# Reshaping a nanobody against DprA-like DNA processing chain A

The starting design was a 112-residue nanobody (VHH), modelled against a patch of helix, strand and loop on DprA-like DNA processing chain A from Microbacteriaceae. All the structures and binding effects described here were predicted by computation, and none was measured.

Target sequence: MSVRVLITGSREIKQRSTVAAAITQTWVDFGRQPLTVIHGNARGADKLAGQVARDNRGRATEEIHPAIWQPEGPNGPTDKLAGFTRNQKMVDLGADICLAFLKEGERNSGTRDCIRRAMKAGINVFETWEAADHVVVARNGATR

Starting nanobody: EVQLVESGGGLVQAGGSLRLSCVASGITSNSRFNAWYRQPPGNERDWVATITWRNTFYADSVKGRFTVSRDNAKNTLYLQMNSLEPEDTATYYCWDFQNNIWGQGTLVTVSS

Predicted starting complex, target first:
Amino acid sequence: MSVRVLITGSREIKQRSTVAAAITQTWVDFGRQPLTVIHGNARGADKLAGQVARDNRGRATEEIHPAIWQPEGPNGPTDKLAGFTRNQKMVDLGADICLAFLKEGERNSGTRDCIRRAMKAGINVFETWEAADHVVVARNGATR
Amino acid sequence: EVQLVESGGGLVQAGGSLRLSCVASGITSNSRFNAWYRQPPGNERDWVATITWRNTFYADSVKGRFTVSRDNAKNTLYLQMNSLEPEDTATYYCWDFQNNIWGQGTLVTVSS
Repeated sequence: MSVRVLITGSREIKQRSTVAAAITQTWVDFGRQPLTVIHGNARGADKLAGQVARDNRGRATEEIHPAIWQPEGPNGPTDKLAGFTRNQKMVDLGADICLAFLKEGERNSGTRDCIRRAMKAGINVFETWEAADHVVVARNGATR
Repeated sequence: EVQLVESGGGLVQAGGSLRLSCVASGITSNSRFNAWYRQPPGNERDWVATITWRNTFYADSVKGRFTVSRDNAKNTLYLQMNSLEPEDTATYYCWDFQNNIWGQGTLVTVSS
């Protein structure tokens, strides 16, 4: 039986190491039990989480739920709510834990929506923040 | 501030049973992600069992003998330990994943 890990996060998450560290820590925290990494295959956090899972196939598998933006086909109208519908579907399928990856300086609207749905369902959410792309972090202690 | 306090440890003969409790205090939390670890004398801390809001997970060495459960109204995590073996001798710790907080431990000694 695998541990079901729901991934949600900003499309602006760029550091694979941040995503990998959170997934690895989850694996350790569950006594190194196999993981099912659940994500929507959006760019950013989802794609990175998928890469981490594929690079660790002995310990992790993927469960992918892409949003269906054009349910009537490529010539049909865009369903502007598809991302929210997909988030609710993933939550309804159930997870043991949710890893949320947020980007400083962004609104993180889709991620916050998924967090809210996960919390309402009783799924514990662990947030990880990535610094804004243009924030210089190399400071001496005199500034902060 | 979250604080975890384990209790229920003691001396028991092989084949016996004990029930450990872990009471969380200090803040209101809806966390349902808790674990038991144990540290045998002179050894590293080993994972024993984890409970989430929907599932339980066990180390192979304790499957079928130990049961983790949680009483959310009392904010208390339990570990029911049956068919105890001398190899189960350890200090048992509870852990709250959400807050990354450990209890102080309760000693279980299983004599042959």

Residues are numbered sequentially along each chain, without an antibody numbering scheme. The binder's F33, W47, T50, T52 and F57 gathered around target F30, a helix residue. CDR2 also lay along the target loop from G94 to D96, with binder T52 hydrogen-bonded to D96. From CDR3, W95 and F97 rested against target D29, while Q98 and the CDR1 residue R32 made hydrogen bonds with target N124.

Each candidate was made from the running best, initially this design, and compared with it.

## Candidate 1: Q98F

Binder Q98, hydrogen-bonded to target N124, was replaced with phenylalanine. Predicted binding was much weaker, and the nanobody could no longer be placed with confidence. A phenyl ring can neither donate nor accept a conventional hydrogen bond, so the lost polar link, the added bulk or both may have been responsible.

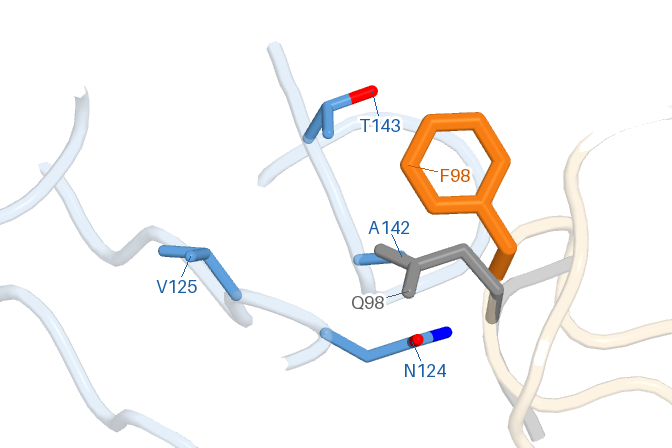
Q98F near target N124, V125, A142 and T143, with the old side chain in gray, the new one in orange and target residues in blue. Here and below, any dashes link polar atoms that lie close in one sampled model; the text goes by what most predictions agree on, which may be fewer bonds.

## Candidate 2: R32L and F57W

Leucine replaced binder R32, which made a backbone hydrogen bond with target N124, and tryptophan replaced F57, which lay against target M1, V3, F30 and D96. The pair was computed to be strongly unfavorable, and no reliable pose emerged. The larger indole may have crowded the site, but its effect could not be separated from that of R32L.

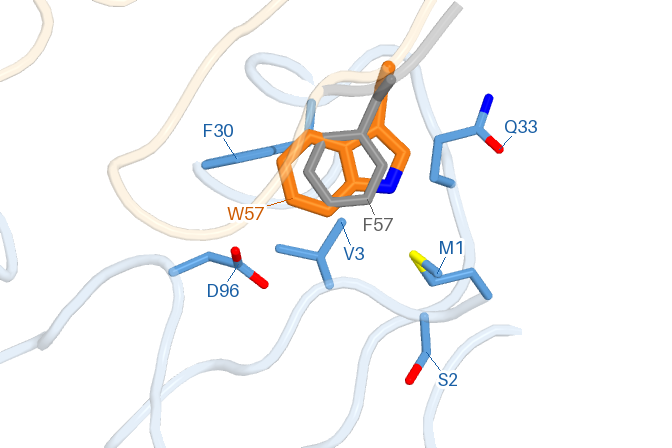
F57W among target M1, S2, V3, F30, Q33 and D96.

## Candidate 3: Q98H

Histidine took the place of binder Q98, the partner of target N124. This candidate underperformed badly in silico, leaving its position on the target uncertain. Histidine can form hydrogen bonds, so polarity alone seemed insufficient. The reach and flexibility of glutamine may have mattered too.

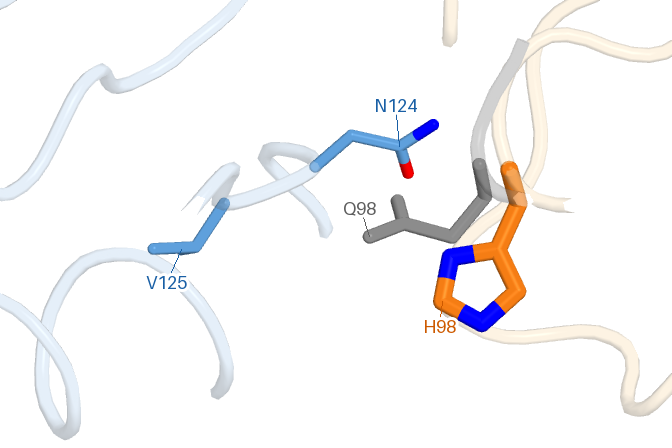
Q98H beside target N124 and V125.

## Candidate 4: F57Y and Q98L

Binder F57, seated against target M1, V3, F30 and D96, became tyrosine, while Q98, bonded to target N124, became leucine. Predicted binding was reduced, and the starting design remained the running best.

Y57 stayed against target V3, F30 and D96 and added a hydrogen bond to D96, but it lost M1. L98 touched target N140 instead of bonding to N124. The new bond apparently did not make up for the losses, although neither replacement could be blamed individually.

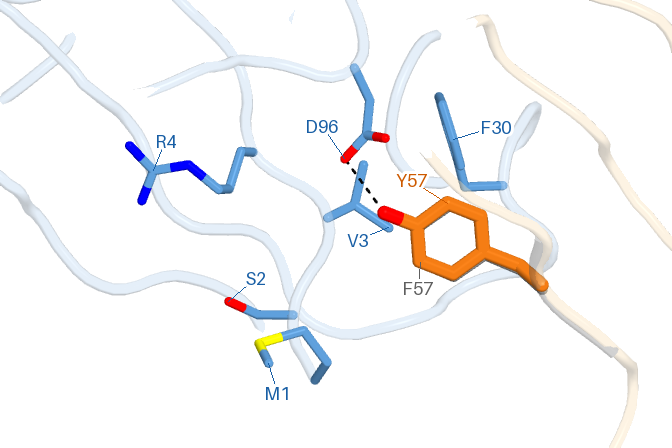
F57Y with target M1, S2, V3, R4, F30 and D96.

## Candidate 5: W53A

In CDR2, W53 hydrogen-bonded to the backbone of target A95 and lay over G122 and I123. Cutting it back to alanine was predicted to boost binding, and W53A was carried forward.

A53 only grazed target G122, so the contacts did not explain the gain. Perhaps the bulky indole had kept the rest of the loop from settling comfortably. A side chain can touch the target extensively and still be a net burden.

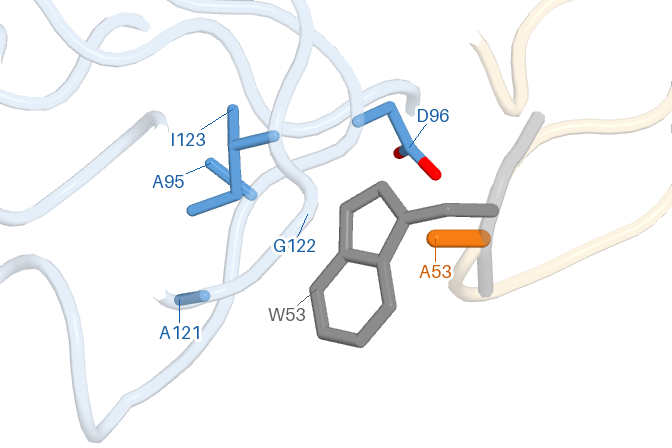
W53A near target A95, D96, A121, G122 and I123.

## Candidate 6: F57N

The ring of binder F57, in contact with target M1, V3, F30 and D96, was exchanged for the amide of asparagine. Predicted binding fell sharply, with no dependable model of the complex. A small polar group was probably a poor cover for the nonpolar side chains of target M1, V3 and F30.

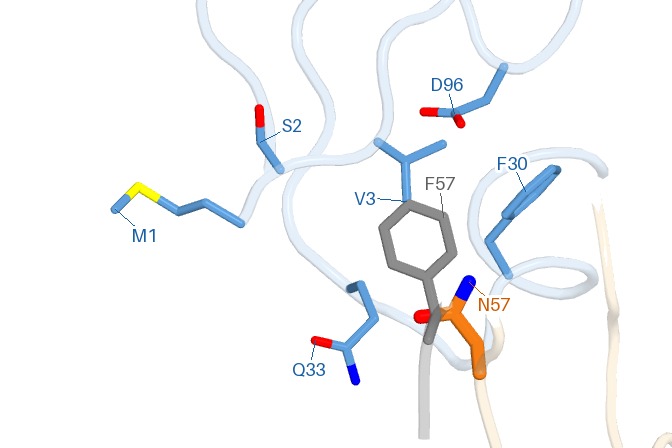
F57N among target M1, S2, V3, F30, Q33 and D96.

## Candidate 7: R54D

Binder R54 lay along target G94 and A95, close to the like charge of target R4. Reversing its charge with aspartate was computed to be highly unfavorable.

D54 made no lasting contact, although binder R32 gained one with target G122. Relieving a repulsion was evidently not enough. The short side chain gave up arginine's packing along the loop, and its negative charge may have sat poorly near target D96.

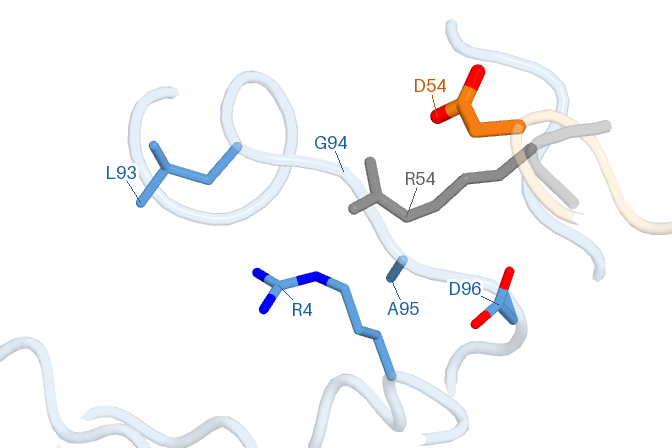
R54D near target R4, L93, G94, A95 and D96.

## Candidate 8: F33I and N99L

Isoleucine replaced F33 in CDR1, which touched target F30, I97 and N124, and leucine replaced N99 in CDR3, which had no regular partner on the target. The candidate outperformed the running best in silico, so both replacements joined W53A.

Neither new residue touched the target consistently in this model. Elsewhere, binder R32 packed against target N124, binder F97 reached target V125, and binder Q98 lost its hydrogen bond to N124. The benefit may have come from this resettling of neighbors, and it could not be assigned to either replacement alone.

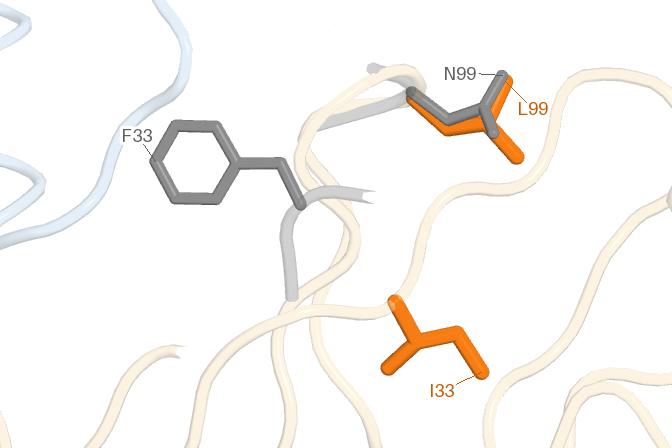
F33I and N99L, with the old binder laid onto the new pose and no target residue near enough to be drawn.

## Candidate 9: F57V

Valine was substituted for binder F57, which still met target M1, V3, F30 and D96. The replacement was predicted to diminish binding greatly, and it yielded no trustworthy pose. Valine is nonpolar but short and branched, so it probably could not span the surface covered by the ring.

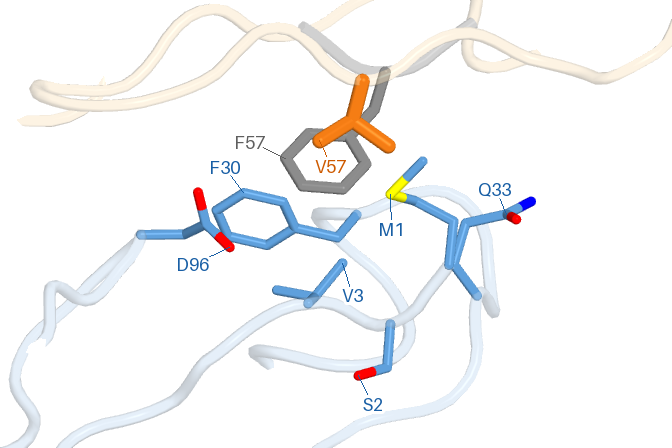
F57V with target M1, S2, V3, F30, Q33 and D96.

## Candidate 10: S29L

S29 in CDR1, which made no sustained contact with the target, became leucine. Predicted binding was essentially unchanged, and the replacement was not kept.

L29 also found no steady partner, but the pose shifted. Binder S31 gained a backbone hydrogen bond with target N124, and binder I33 met target F30 and I97. Meanwhile, binder R32 and F97 lost their packing against N124, and F97 also left target V125. These gains and losses may have roughly cancelled.

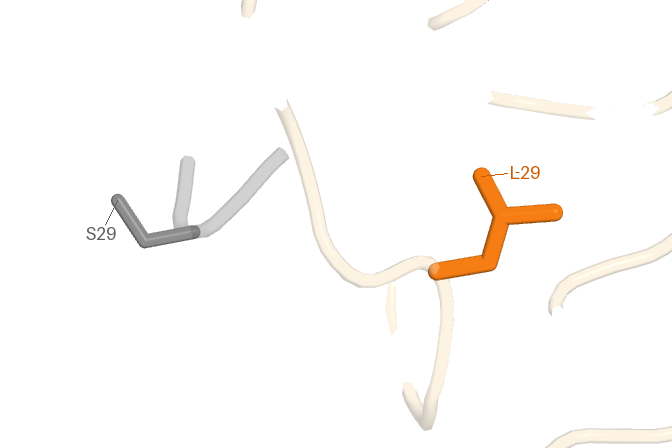
S29L, with the old binder overlaid on the new pose and no target residue close enough to show.

## Candidate 11: N100Y

N100 in CDR3 only brushed target N140 and G141 before it was replaced with tyrosine. Predicted binding was weaker. Y100 settled against target G141, a contact that did not account for the decline. One possibility was that the ring cost more to accommodate than it gained against a glycine.

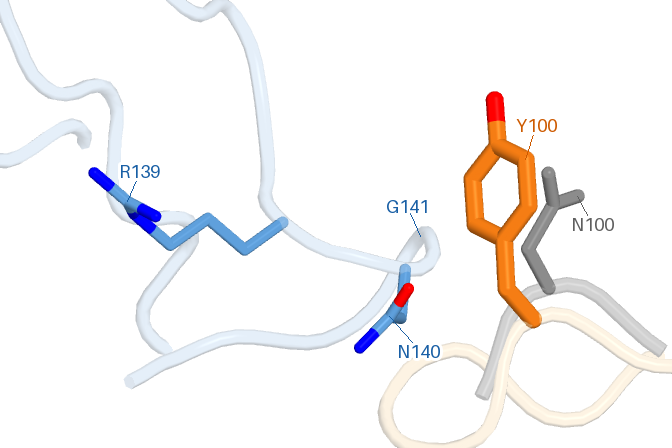
N100Y beside target R139, N140 and G141.

## Candidate 12: F97R

F97 in CDR3, by now resting on target I97, N124, V125 and F126, was changed to arginine. Predicted binding was improved, and F97R entered the running best alongside F33I, W53A and N99L.

R97 left the ring's former partners and formed a salt bridge with target D29. As the pose shifted, binder S31 came against target G122 and N124 and made a backbone hydrogen bond with N124, while binder R32 lost its packing there. Pairing a long, positive side chain with the helix's carboxylate probably drove the gain, possibly helped by the new seating of CDR1.

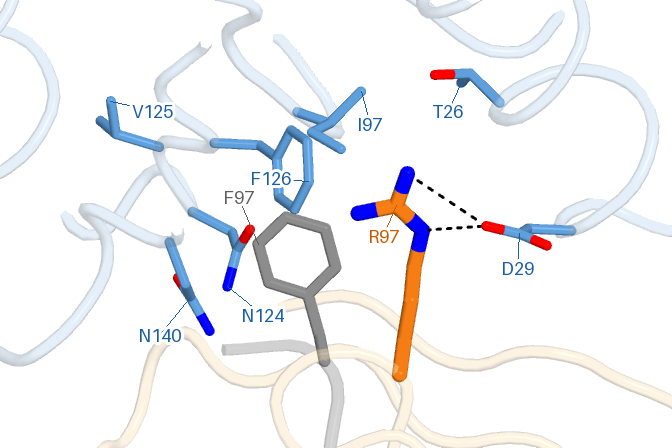
F97R with target T26, D29, I97, N124, V125, F126 and N140.

## Candidate 13: F57H

Binder F57, now touching target S2 as well as M1, V3, F30 and D96, was replaced with histidine. In silico, the candidate underperformed by a wide margin.

H57 retained target V3, F30 and D96 and hydrogen-bonded to D96, but no longer reached M1 or S2. Binder N55 lost its own bond to D96, and binder S31 lost its packing against target N124. A smaller, more polar ring seemed unable to cover the target's N-terminus.

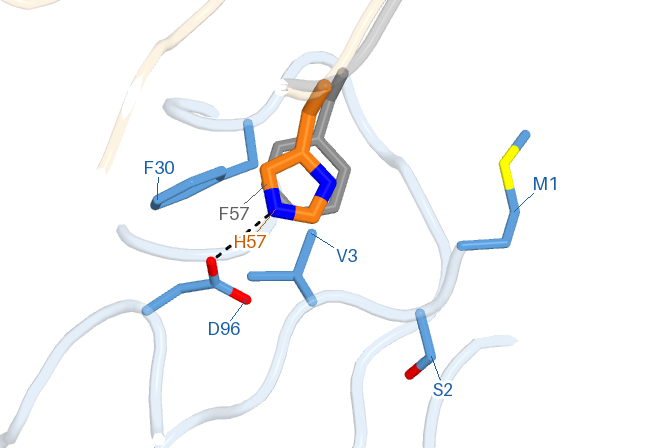
F57H among target M1, S2, V3, F30 and D96.

## Candidate 14: R54S

Serine replaced binder R54, which ran along target G94 and A95. Predicted binding was greatly reduced.

S54 hydrogen-bonded to the backbone of target A95, and binder Q98 to that of target V125, but binder S31 lost its hold on target N124. Since neutral serine fared poorly, as aspartate had, the shared problem was probably the loss of arginine's long side chain or its positive charge.

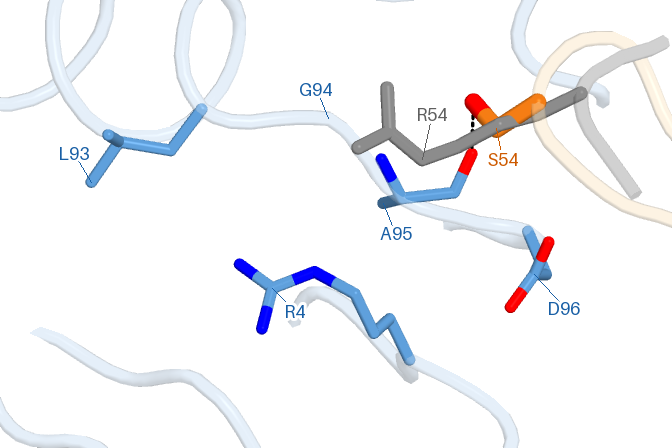
R54S near target R4, L93, G94, A95 and D96.

## Candidate 15: F57V

In the binder that now carried R97, valine replaced F57 at its contact with target M1, S2, V3, F30 and D96. The change was computed to be strongly unfavorable, and again no pose was convincing. The added salt bridge apparently had not made the ring dispensable.

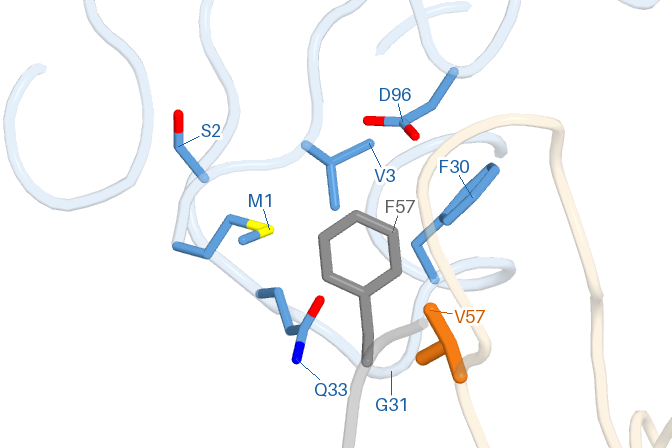
F57V beside target M1, S2, V3, F30, G31, Q33 and D96.

## Candidate 16: F57L

Leucine was placed where binder F57 lay across target M1, S2, V3, F30 and D96. Predicted binding was far weaker.

L57 reached only target F30. Binder S31 lost its contacts with target G122 and N124, while binder R32 picked up N124 and binder R54 picked up target R4 and D96. Taken with valine, this suggested that the site called for the breadth of a flat ring as well as hydrophobicity.

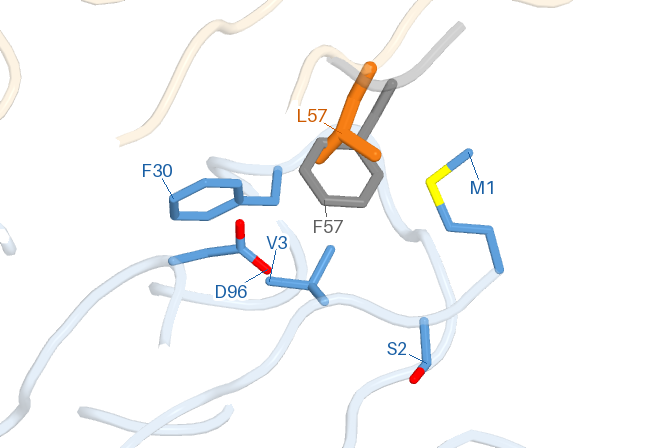
F57L with target M1, S2, V3, F30 and D96.

## Candidate 17: S31G

Binder S31, which touched target G122 and N124 and made a backbone hydrogen bond with the latter, became glycine. The replacement was computed to be about neutral, and serine was retained.

G31 preserved the backbone bond but gave up the packing, and binder N55 lost its hydrogen bond to target D96. The serine side chain therefore seemed to contribute little.

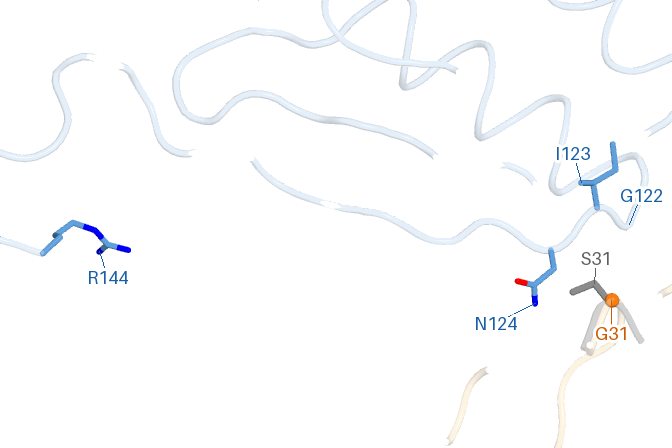
S31G near target G122, I123, N124 and R144.

## Candidate 18: S31D

Aspartate replaced binder S31, which lay against target G122 and N124. Predicted binding stayed about the same, and the running best stood. D31 reproduced both the packing and the backbone hydrogen bond with N124. A contact made through the main chain would explain why serine, glycine and aspartate behaved alike.

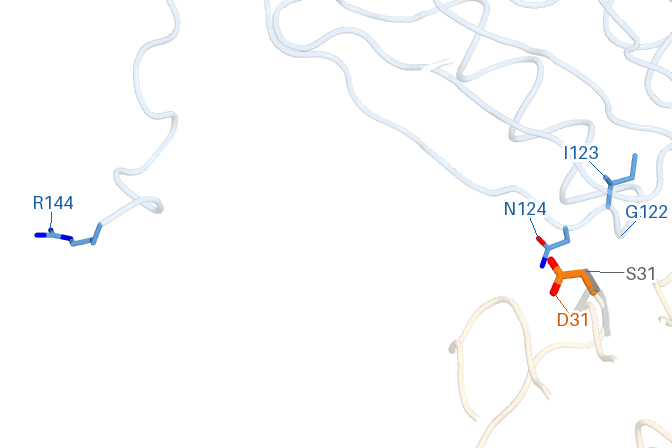
S31D near target G122, I123, N124 and R144.

## The final design: F33I, W53A, F97R and N99L

The best design overall was candidate 12, whose predicted binding was much stronger than that of the starting nanobody.

Final sequence: EVQLVESGGGLVQAGGSLRLSCVASGITSNSRINAWYRQPPGNERDWVATITARNTFYADSVKGRFTVSRDNAKNTLYLQMNSLEPEDTATYYCWDRQLNIWGQGTLVTVSS

Its interface was modelled with confidence. In this model, binder I33 packed against target F30, I97 and N124, and binder Q98 hydrogen-bonded to N124, although those contacts had been absent when F33I and N99L were introduced.

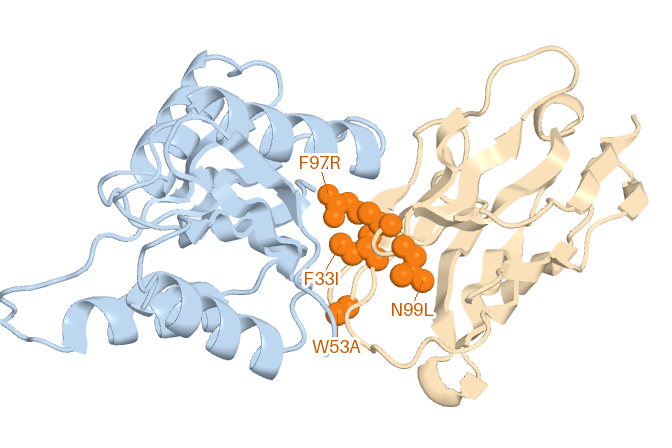
The whole final complex, with the target in pale blue, the binder in pale orange and the side chains that differ from the start as orange spheres.

## What this target wanted from a binder

The predictions favored a nonpolar cover over target F30, supplied by binder I33, W47, T50, T52 and F57. Phenylalanine at position 57 was the clearest preference, probably because its ring also extended to the target's N-terminus. Polar contacts bordered this center: binder T52 and N55 hydrogen-bonded to target D96, binder Q98 did so to target N124, and binder R97 paired with target D29, which binder W95 also touched. Positions 47, 50, 52, 55 and 95 were never varied, so their roles were inferred from contacts alone.

Elsewhere in the binder, the predictions favored small alanine over tryptophan at position 53, a long arginine at 54, and I33 and L99 as a pair. Positions 29 and 31 tolerated the replacements tried. The predictions argued against smaller or more polar side chains at 57, short ones at 54, rings at 98 and tyrosine at 100. At positions 54 and 57 especially, they favored keeping broad packing over trading it for a new hydrogen bond.